# Designing a minibinder for a Vibrio DUF3775 protein

The target is a DUF3775 domain-containing protein from Vibrio, possibly just one domain of it.

Target sequence: MNQNTQLTPFFVKVSARSGEVASRIVSQVILAPDADLAQDFAIFSLATDQSSLEWGEIDGAYEMGWEWAHEYYGAQEMTQEQLEVVSEFLKPITFNLEELIRDGGDWLEHNEEYKPNTSESQV

The site spans a helical face (Q82, V85, V86, E88, F89), strand residues (F11, K13, I25, V26, S27, Y73, Q76, E77) and loop residues (S23, M78, L90). The starting binder has 84 residues and meets it with two helices.

Starting binder: MSYKLTEEEKEEIKEKVEKFAKITIDFANKTTTSKAPKKIIKEEIEEIILDYLRRKLGKELKSVELELDENGEVTILWSDKKSQ

This is the structural model for those sequences.
């Protein structure tokens, strides 16, 4: 009995900065279960070295030993009509939990509710 | 032959660009962090639009400029390469 996770389109902005200098704002369209996962996956998708991501230190994640800081800058749900317009400009990215767990650095250590359950098999 | 767009196709592209810009600016205005410099947000949107327009119109465009009025209404100006 597998259920498809319902995915909602989010317009997500992430701040990205390197060193002491000016940030960039990067906009993405993320199809995700909720806004928090959309924001995390947006950072994950932007990262050059996903496995170096360090979560929990800022509102966002550091990358490559803190050479980059990716900060949450907002996520807003889109209507389908808005998605149709925006998707011609920004290709939608689909949230994938397995990729985030496997390749997202220490993301799972900071999101323990997504750890695989150990079945209680006493027998 | 050169690929050329009709005036109707150009108007449709303009309408899509203006609709996109309005949607994205409205989202930026709703962000609680409203600390973003408006210039950085505008520049990022202009870059996205320029990339889209280059795909649709070819590589003749040099720039895109968004104009915002006091009510947040968006007007788009773009320029073709005008050559000899």
């Amino acid at each position: 009995m597998n259920q498809n996770t319902q995915l909602t389109p989010f317009f997500v902005k992430v701040s990205a900065r390197s060193g002491e200098v000016a940030s960039r704002i990067v906009s993405q369209v993320i199809l995700a279960p909720d806004a928090d996962l959309a924001q995390d996956f947006a950072i994950f998708s932007l990262a050059t070295d996903q496995s170096s991501l360090e979560w929990g230190e800022i509102d966002g994640a550091y990358e490559m030993g803190w050479e980059w800081a990716h900060e949450y800058y907002g996520a807003q749900e889109m209507t389908q009509e808005q998605l149709e317009v925006v998707s011609e400009f920004l290709k939608p990215i689909t949230f994938n939990l397995e990729e985030l767990i496997r390749d997202g650095g220490d993301w799972l250590e900071h999101n323990e509710e997504y750890k695989p359950n150990t079945s209680e098999s006493q027998v | 032959m050169s690929y050329k767009l009709t005036e109707e196709e150009k108007e449709e592209i303009k309408e899509k660009v203006e609709k996109f810009a309005k949607i994205t600016i409205d989202f930026a205005n709703k962000t609680t962090t409203s600390k973003a410099p408006k210039k950085i947000i505008k520049e990022e949107i202009e870059e996205i639009i320029l990339d889209y327009l280059r795909r649709k119109l070819g590589k003749e465009l040099k720039s895109v400029e968004l104009e915002l009025d006091e009510n947040g209404e968006v007007t788009i100006l773009w320029s073709d390469k005008k050559s000899q």

Every structure and binding outcome here is computed, not measured. Each step edits the binder and is compared with the reference, the best design so far.

## Step 1

Binder F27 (helix 1) packs against target F11, Q76, M78 and Q82, and neighbouring K30 against target Q76. In helix 2, A36 touches target Y73, and R55 hydrogen-bonds to the backbone of target E88. What verdict would you give F27I + K30F + A36S + R55K?

Prediction: Unfavourable; modelled binding goes down. I27 keeps only target F11 and Q76, and the other new residues make no steady contact. Isoleucine probably covers less surface than the ring, though the edits cannot be separated.

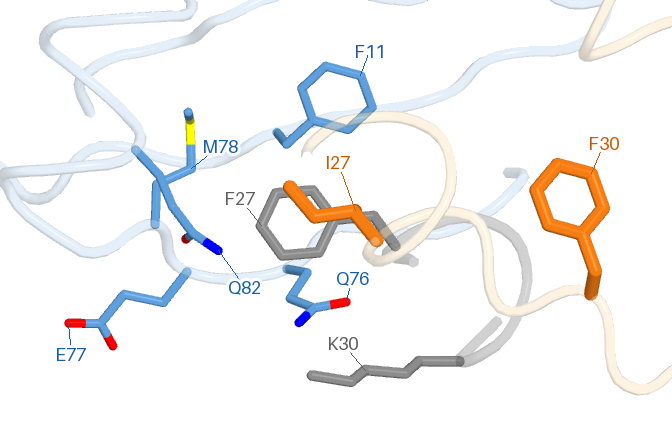
F27I and K30F near target F11, Q76, M78 and Q82, with old side chains gray, new ones orange and target residues blue. Throughout, dashed lines are the polar contacts of just the one model drawn; the text goes by what most predictions agree on, which may be fewer bonds.

## Step 2

Binder I40, in helix 2, rests on target I25. Is I40L a good or bad idea?

Prediction: Neither, really; computed binding holds steady, and the reference stays. L40 touches target S23 instead, apparently an even trade between similar nonpolar side chains.

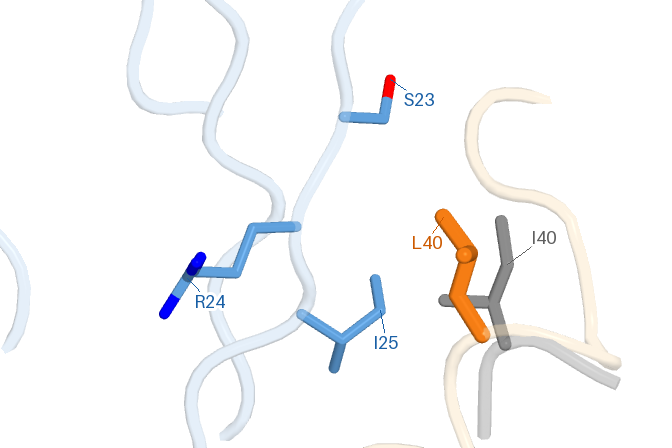
I40L beside target S23, R24 and I25.

## Step 3

Binder F20 (helix 1) lies against target V86 and F89, and Y52 (helix 2) against target E88 and F89. Binder A28 and P37 graze target K13 and Y73, respectively. Does F20W + A28D + P37L + Y52L strengthen binding?

Prediction: No, predicted binding weakens sharply, with no reliable arrangement of the complex. Tryptophan may crowd the space around position 20, among other possible causes.

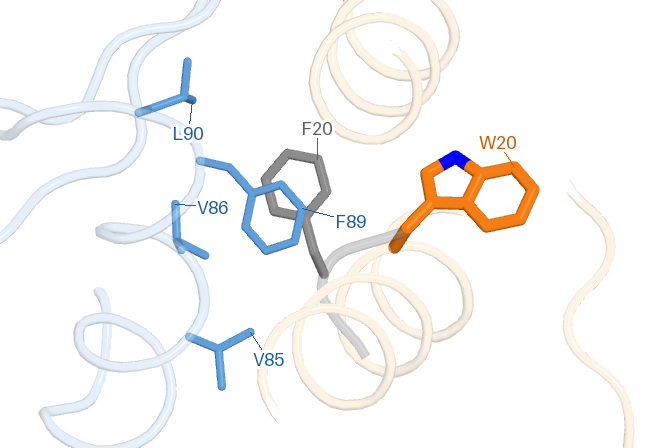
F20W, overlaid on the earlier pose, with target V86, F89 and L90.

## Step 4

Binder E44 (helix 2) forms a salt bridge with target K13, packs on I25 and hydrogen-bonds to S27. Binder F20 meets target V86 and F89, T24 meets target F11, and K35 brushes target Y73. How would you judge F20I + T24K + K35E + E44R?

Prediction: Very unfavourable; expected binding plunges, and no trustworthy pose emerges. Arginine could repel target K13 and cannot accept the hydrogen bonds that glutamate does.

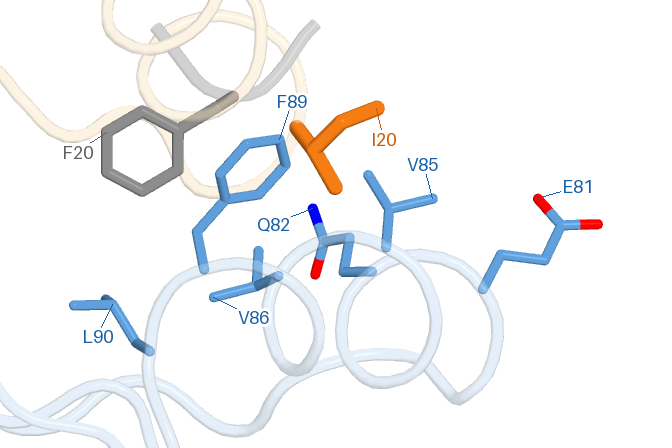
F20I near target V85, V86, F89 and L90.

## Step 5

Binder K30 leans on target Q76. Good idea or bad idea: K30H?

Prediction: Neither; modelled binding is about level, so the edit is not kept. H30 has no lasting contact, suggesting that the lysine contributes little.

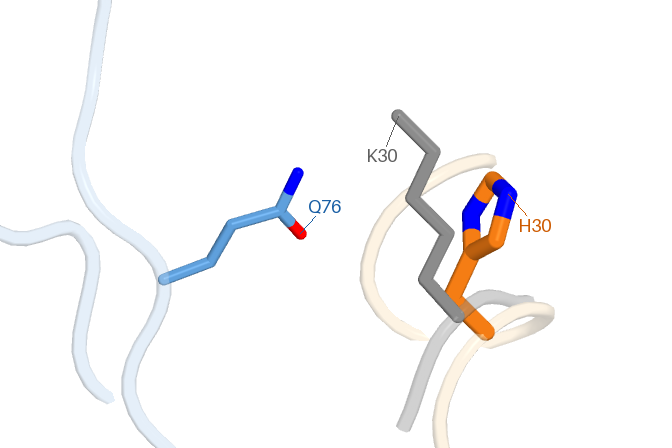
K30H beside target Q76.

## Step 6

Binder F27 covers target F11, Q76, M78 and Q82, and I40 meets target I25. Binder Y52 touches target E88 and F89, while R55 bonds to the E88 backbone. Does F27L + I40D + Y52I + R55N improve on the reference?

Prediction: No, computed binding weakens. L27 loses target Q76, D40 scarcely reaches target I25, I52 keeps only target F89, and N55 loses its bond. The E44 salt bridge to target K13 also disappears. Thinner packing across both helices is a likely cause.

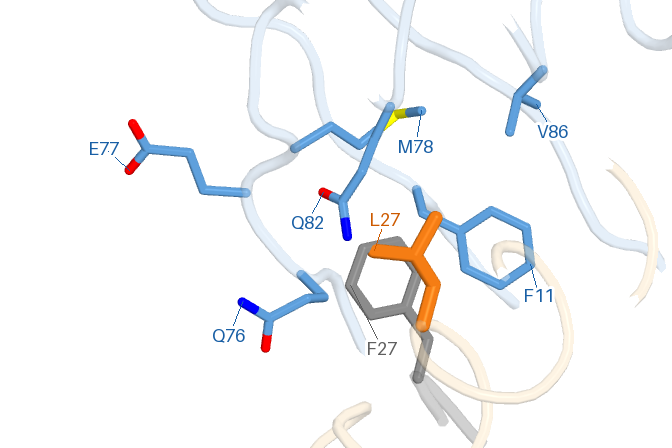
L27 from F27L among target F11, Q76, M78 and Q82.

## Step 7

In helix 1, K19 touches target V85 and F27 covers the patch around target F11. In helix 2, A36 meets target Y73, and I48 meets target F89 and L90. What is your verdict on K19N + F27M + A36K + I48F?

Prediction: Strongly unfavourable; predicted binding falls steeply, and the binder cannot be placed with confidence. Losing one ring and forcing in another may spoil the nonpolar fit.

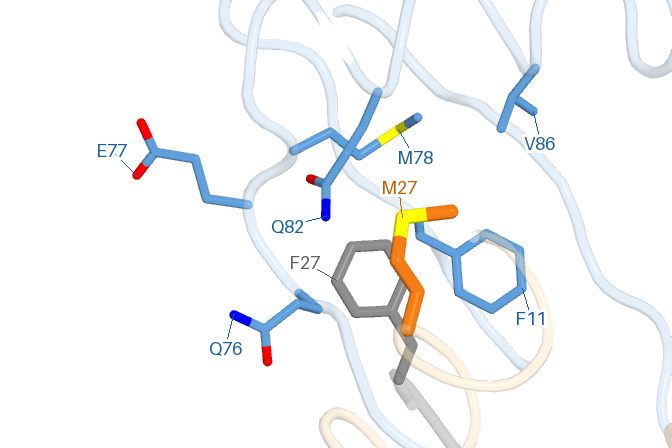
F27M with target F11, Q76, M78 and Q82.

## Step 8

Binder V17 (helix 1) and Y52 both touch target F89. Binder E44 engages target K13 and S27, and R55 the backbone of target E88. Is V17M + E44K + Y52F + R55Q a good idea?

Prediction: A bad idea in the model; binding drops heavily, leaving no dependable pose. Position 44 again turns positive beside target K13, a plausible but unisolated cause.

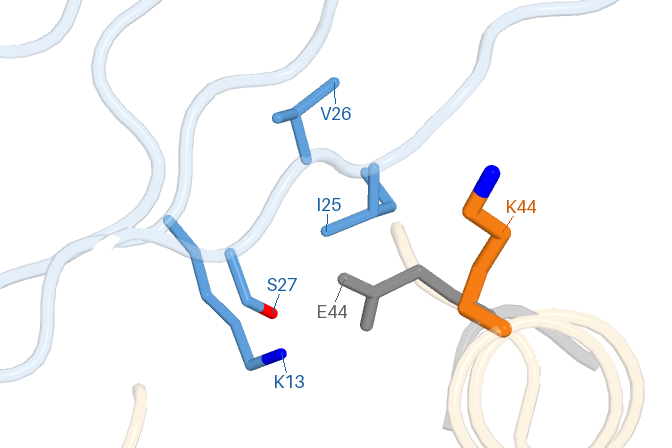
E44K near target K13, I25, V26 and S27.

## Step 9

Binder K16, in helix 1, packs against target E88 and forms a salt bridge with it. Does K16Q bring stronger binding?

Prediction: Yes, stronger binding is predicted, and this becomes the reference. Q16 hydrogen-bonds to target E88 and packs on F89. Elsewhere, binder K30 leaves target Q76, and the E44 salt bridge lapses. A neutral amide may suit this spot because it serves both the acid and the nearby ring, while exposed salt bridges often add little.

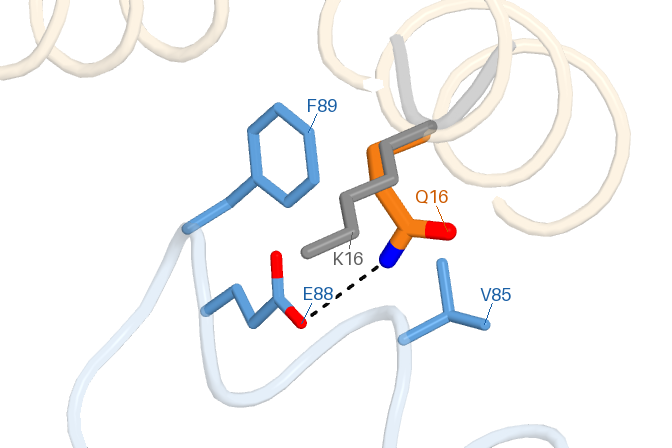
K16Q beside target V85, E88 and F89.

## Step 10

Binder F20 rests on target V86 and F89, E44 hydrogen-bonds to target S27, and R55 to target E88. Loop residue T33 has no regular partner. What verdict fits F20Y + T33V + E44I + R55L?

Prediction: Very unfavourable; computed binding goes far down, and the pose is uncertain. Nonpolar side chains cannot make those hydrogen bonds, and tyrosine may push a hydroxyl into a greasy patch.

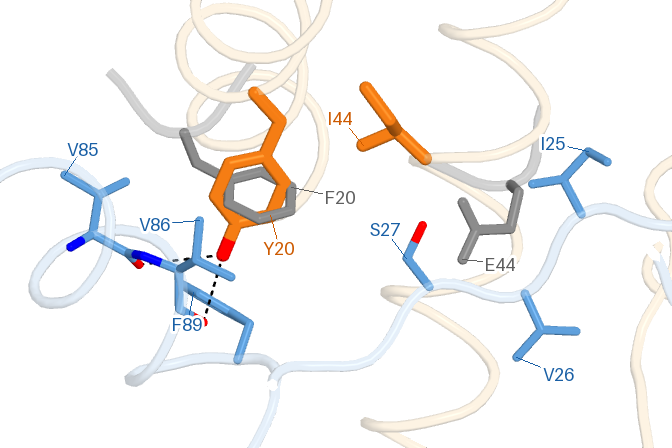
F20Y and E44I with target I25, S27, V86 and F89.

## Step 11

Binder V17 touches target F89, T24 touches target F11, and A36 touches target Y73. Binder V74, in strand 2, makes no steady contact. Good or bad idea: V17S + T24A + A36Y + V74P?

Prediction: Good idea; modelled affinity rises, and the new reference carries all four edits. S17, A24 and Y36 keep the same partners, and P74 still has none. Binder F20 gains target L90, I40 gains target R24, and the E44 salt bridge returns. Smaller side chains may let helix 1 settle closer, but no edit can be credited alone.

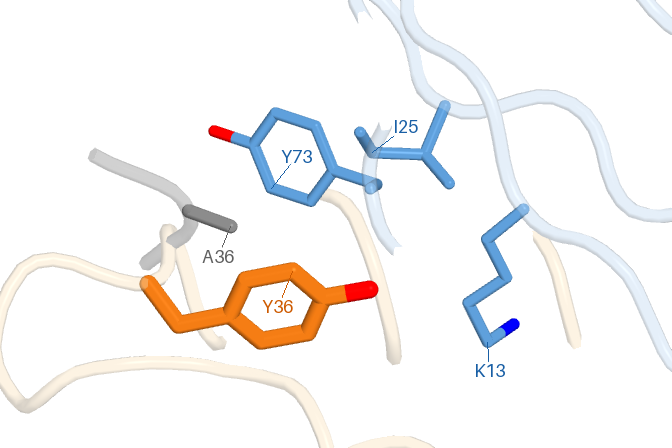
A36Y near target K13, I25 and Y73.

## Step 12

In helix 1, S17 meets target F89, F20 meets target F11, V86, F89 and L90, and I23 meets target Q82, V85 and V86. Binder I40 touches target R24 and I25. Does S17D + F20W + I23Q + I40P beat the reference?

Prediction: No, expected binding is far weaker, with no credible pose. Polar groups against nonpolar surface, a bulkier ring and a helix-disrupting proline could each contribute.

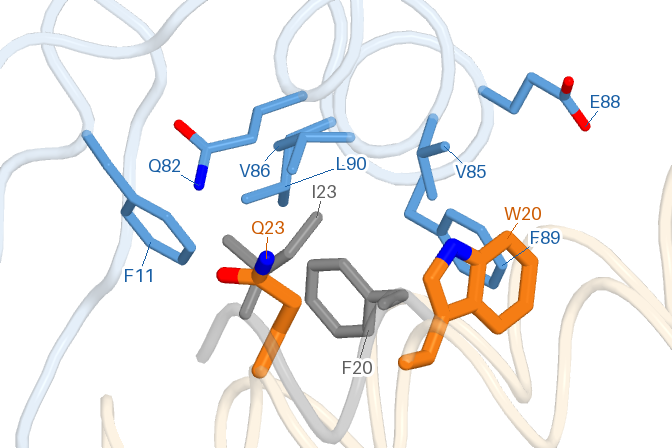
F20W and I23Q, overlaid on the earlier pose, near target F11, V85, V86 and F89.

## Step 13

In helix 2, P37 has no steady partner, I40 touches target R24 and I25, and E44 pairs with target K13, packs along I25 to S27 and hydrogen-bonds to S27. Binder K82 sits in a loop without lasting contact. How would you rate P37L + I40L + E44D + K82P?

Prediction: Favourable; predicted binding goes up, and all four edits enter the reference. L37 packs on target Y73 as Y36 lets go, L40 meets target S23 and I25, and P82 remains unengaged. D44 loses the salt bridge but keeps its bonds to target S27. Binder T31 and I41 reach target K13, and I41 also reaches I25. The shorter acid may draw helix 2 inward, though its share is unknown.

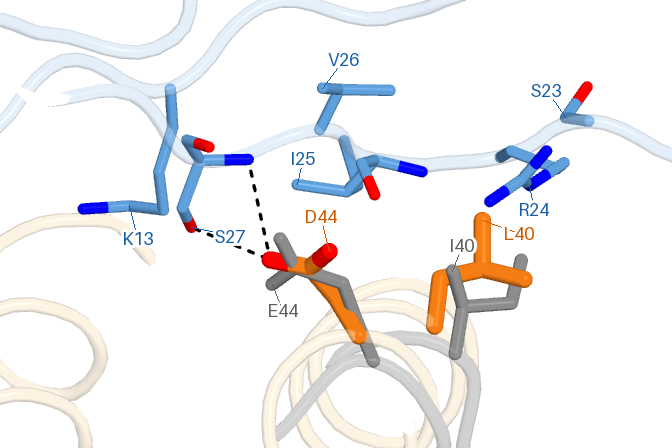
E44D and I40L with target K13, S23, I25 and S27.

## Step 14

Binder I45, in helix 2, has no steady hold on the target. Is I45T a good or bad idea?

Prediction: Neither; computed binding barely moves, and the reference stands. T45 makes no steady contact either. Helix 1 contacts reshuffle, with binder F27 trading target M78 for K13, apparently at no net cost.

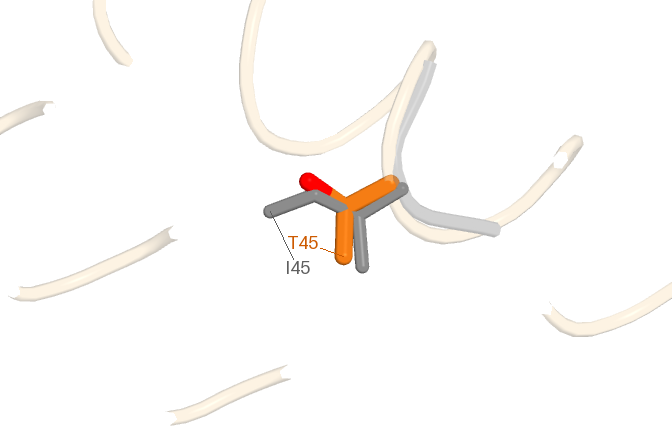
I45T, with no target residue near enough to draw.

## Step 15

Binder F27 packs against target F11, Q76 and M78. Does F27R give stronger binding?

Prediction: No, modelled binding weakens greatly. R27 finds no stable partner, the binder shifts, and its Q16, S17 and T31 lose their contacts with target E88, F89 and K13. This lone edit suggests that the ring anchors helix 1 on a patch ill suited to a charged side chain.

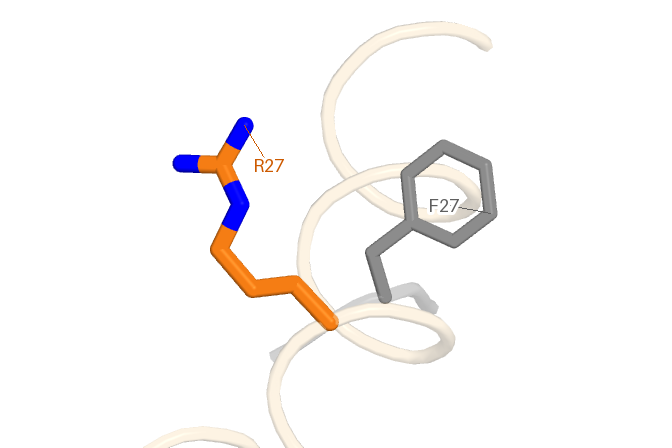
F27R, with the old binder overlaid on the new pose and no target residue near enough to draw.

## Step 16

In helix 2, L37 touches target Y73, and I41 touches target K13 and I25. Binder Y52 and R55 hydrogen-bond to target E88, with Y52 also packing on E88 and F89. What is your verdict on L37F + I41F + Y52D + R55L?

Prediction: Unfavourable; expected binding declines. Both new rings keep the old partners, and F37 adds target I25. However, binder positions 16, 52 and 55 all lose their bonds to target E88, which D52 may repel. That loss probably outweighs any added packing.

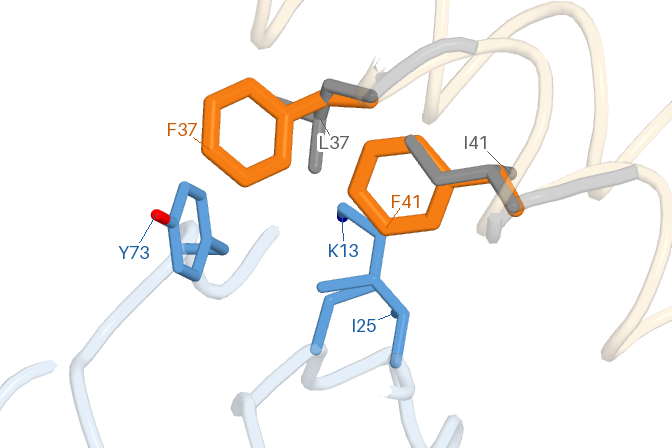
I41F and L37F beside target K13, I25 and Y73.

## Step 17

Binder A24 and F27 share target F11, while L40 and I41 share target I25. Good idea or bad: A24G + F27E + L40K + I41V?

Prediction: Bad idea; predicted binding drops drastically, and no convincing complex forms. Charges replace nonpolar side chains on both helices, and glycine may loosen helix 1.

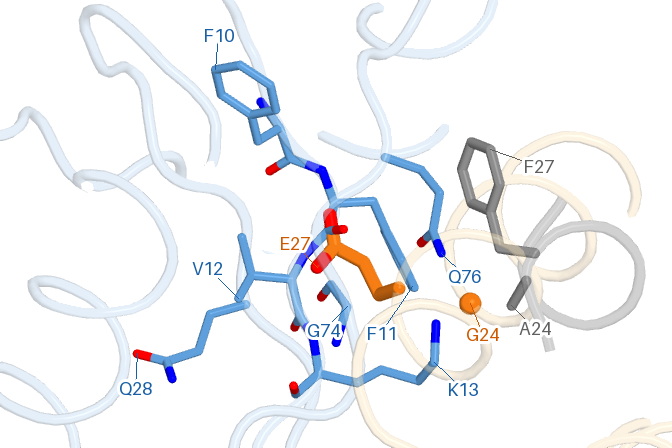
F27E and A24G, overlaid on the earlier pose, near target F11, K13 and Q76.

## Step 18

Binder F20 covers target V86, F89 and L90, and A24 meets target F11. Binder I41 touches target K13 and I25, and R55 bonds to target E88. Does F20G + A24Y + I41V + R55M strengthen binding?

Prediction: No, computed binding is much weaker, without a reliable pose. Glycine likely leaves a cavity, while tyrosine may crowd target F11.

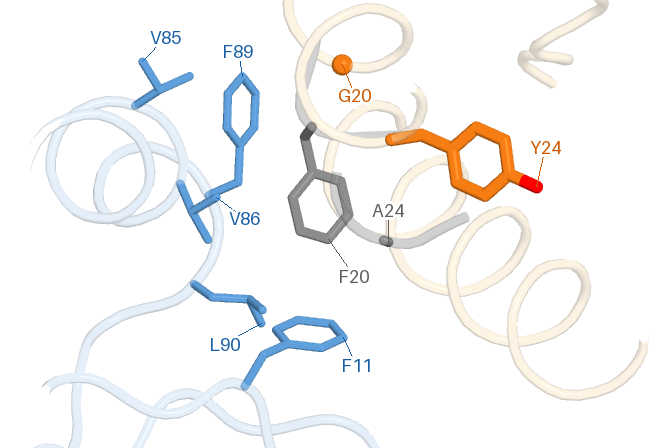
F20G and A24Y with target F11, V86, F89 and L90.

## What the target wants

The best design comes from step 13 and also carries the edits of steps 9 and 11. It has a confidently modelled interface and is predicted to bind far better than the start.

Final binder: MSYKLTEEEKEEIKEQSEKFAKIAIDFANKTTTSKYLKKLIKEDIEEIILDYLRRKLGKELKSVELELDENGEPTILWSDKPSQ

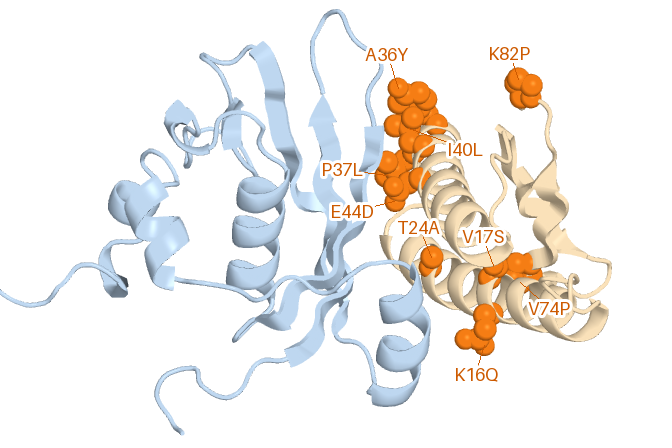
The final complex, with the target pale blue, the binder pale orange and changed side chains as orange spheres.

On helix 1, the predictions favour F27 against target F11, Q76 and M78, and F20 and I23 against the helical face around target V86. The evidence is most direct for F27, since F20 only ever changes alongside other residues. Small side chains fit at binder positions 17 and 24, and glutamine is preferred to lysine at 16.

On helix 2, they favour nonpolar residues at 37, 40, 41 and 48, covering target Y73, I25, F89 and L90. Position 44 suits an acid that hydrogen-bonds to target S27, even without a salt bridge. Binder Y52 and R55 join Q16 in bonding to target E88, while positions 30 and 45 tolerate the single edits tried.

The predictions argue against charge at binder position 27. More tentatively, because those edits come in groups, they disfavour replacing F20, putting a positive or nonpolar residue at 44, and stripping away the hydrogen bonds to target E88.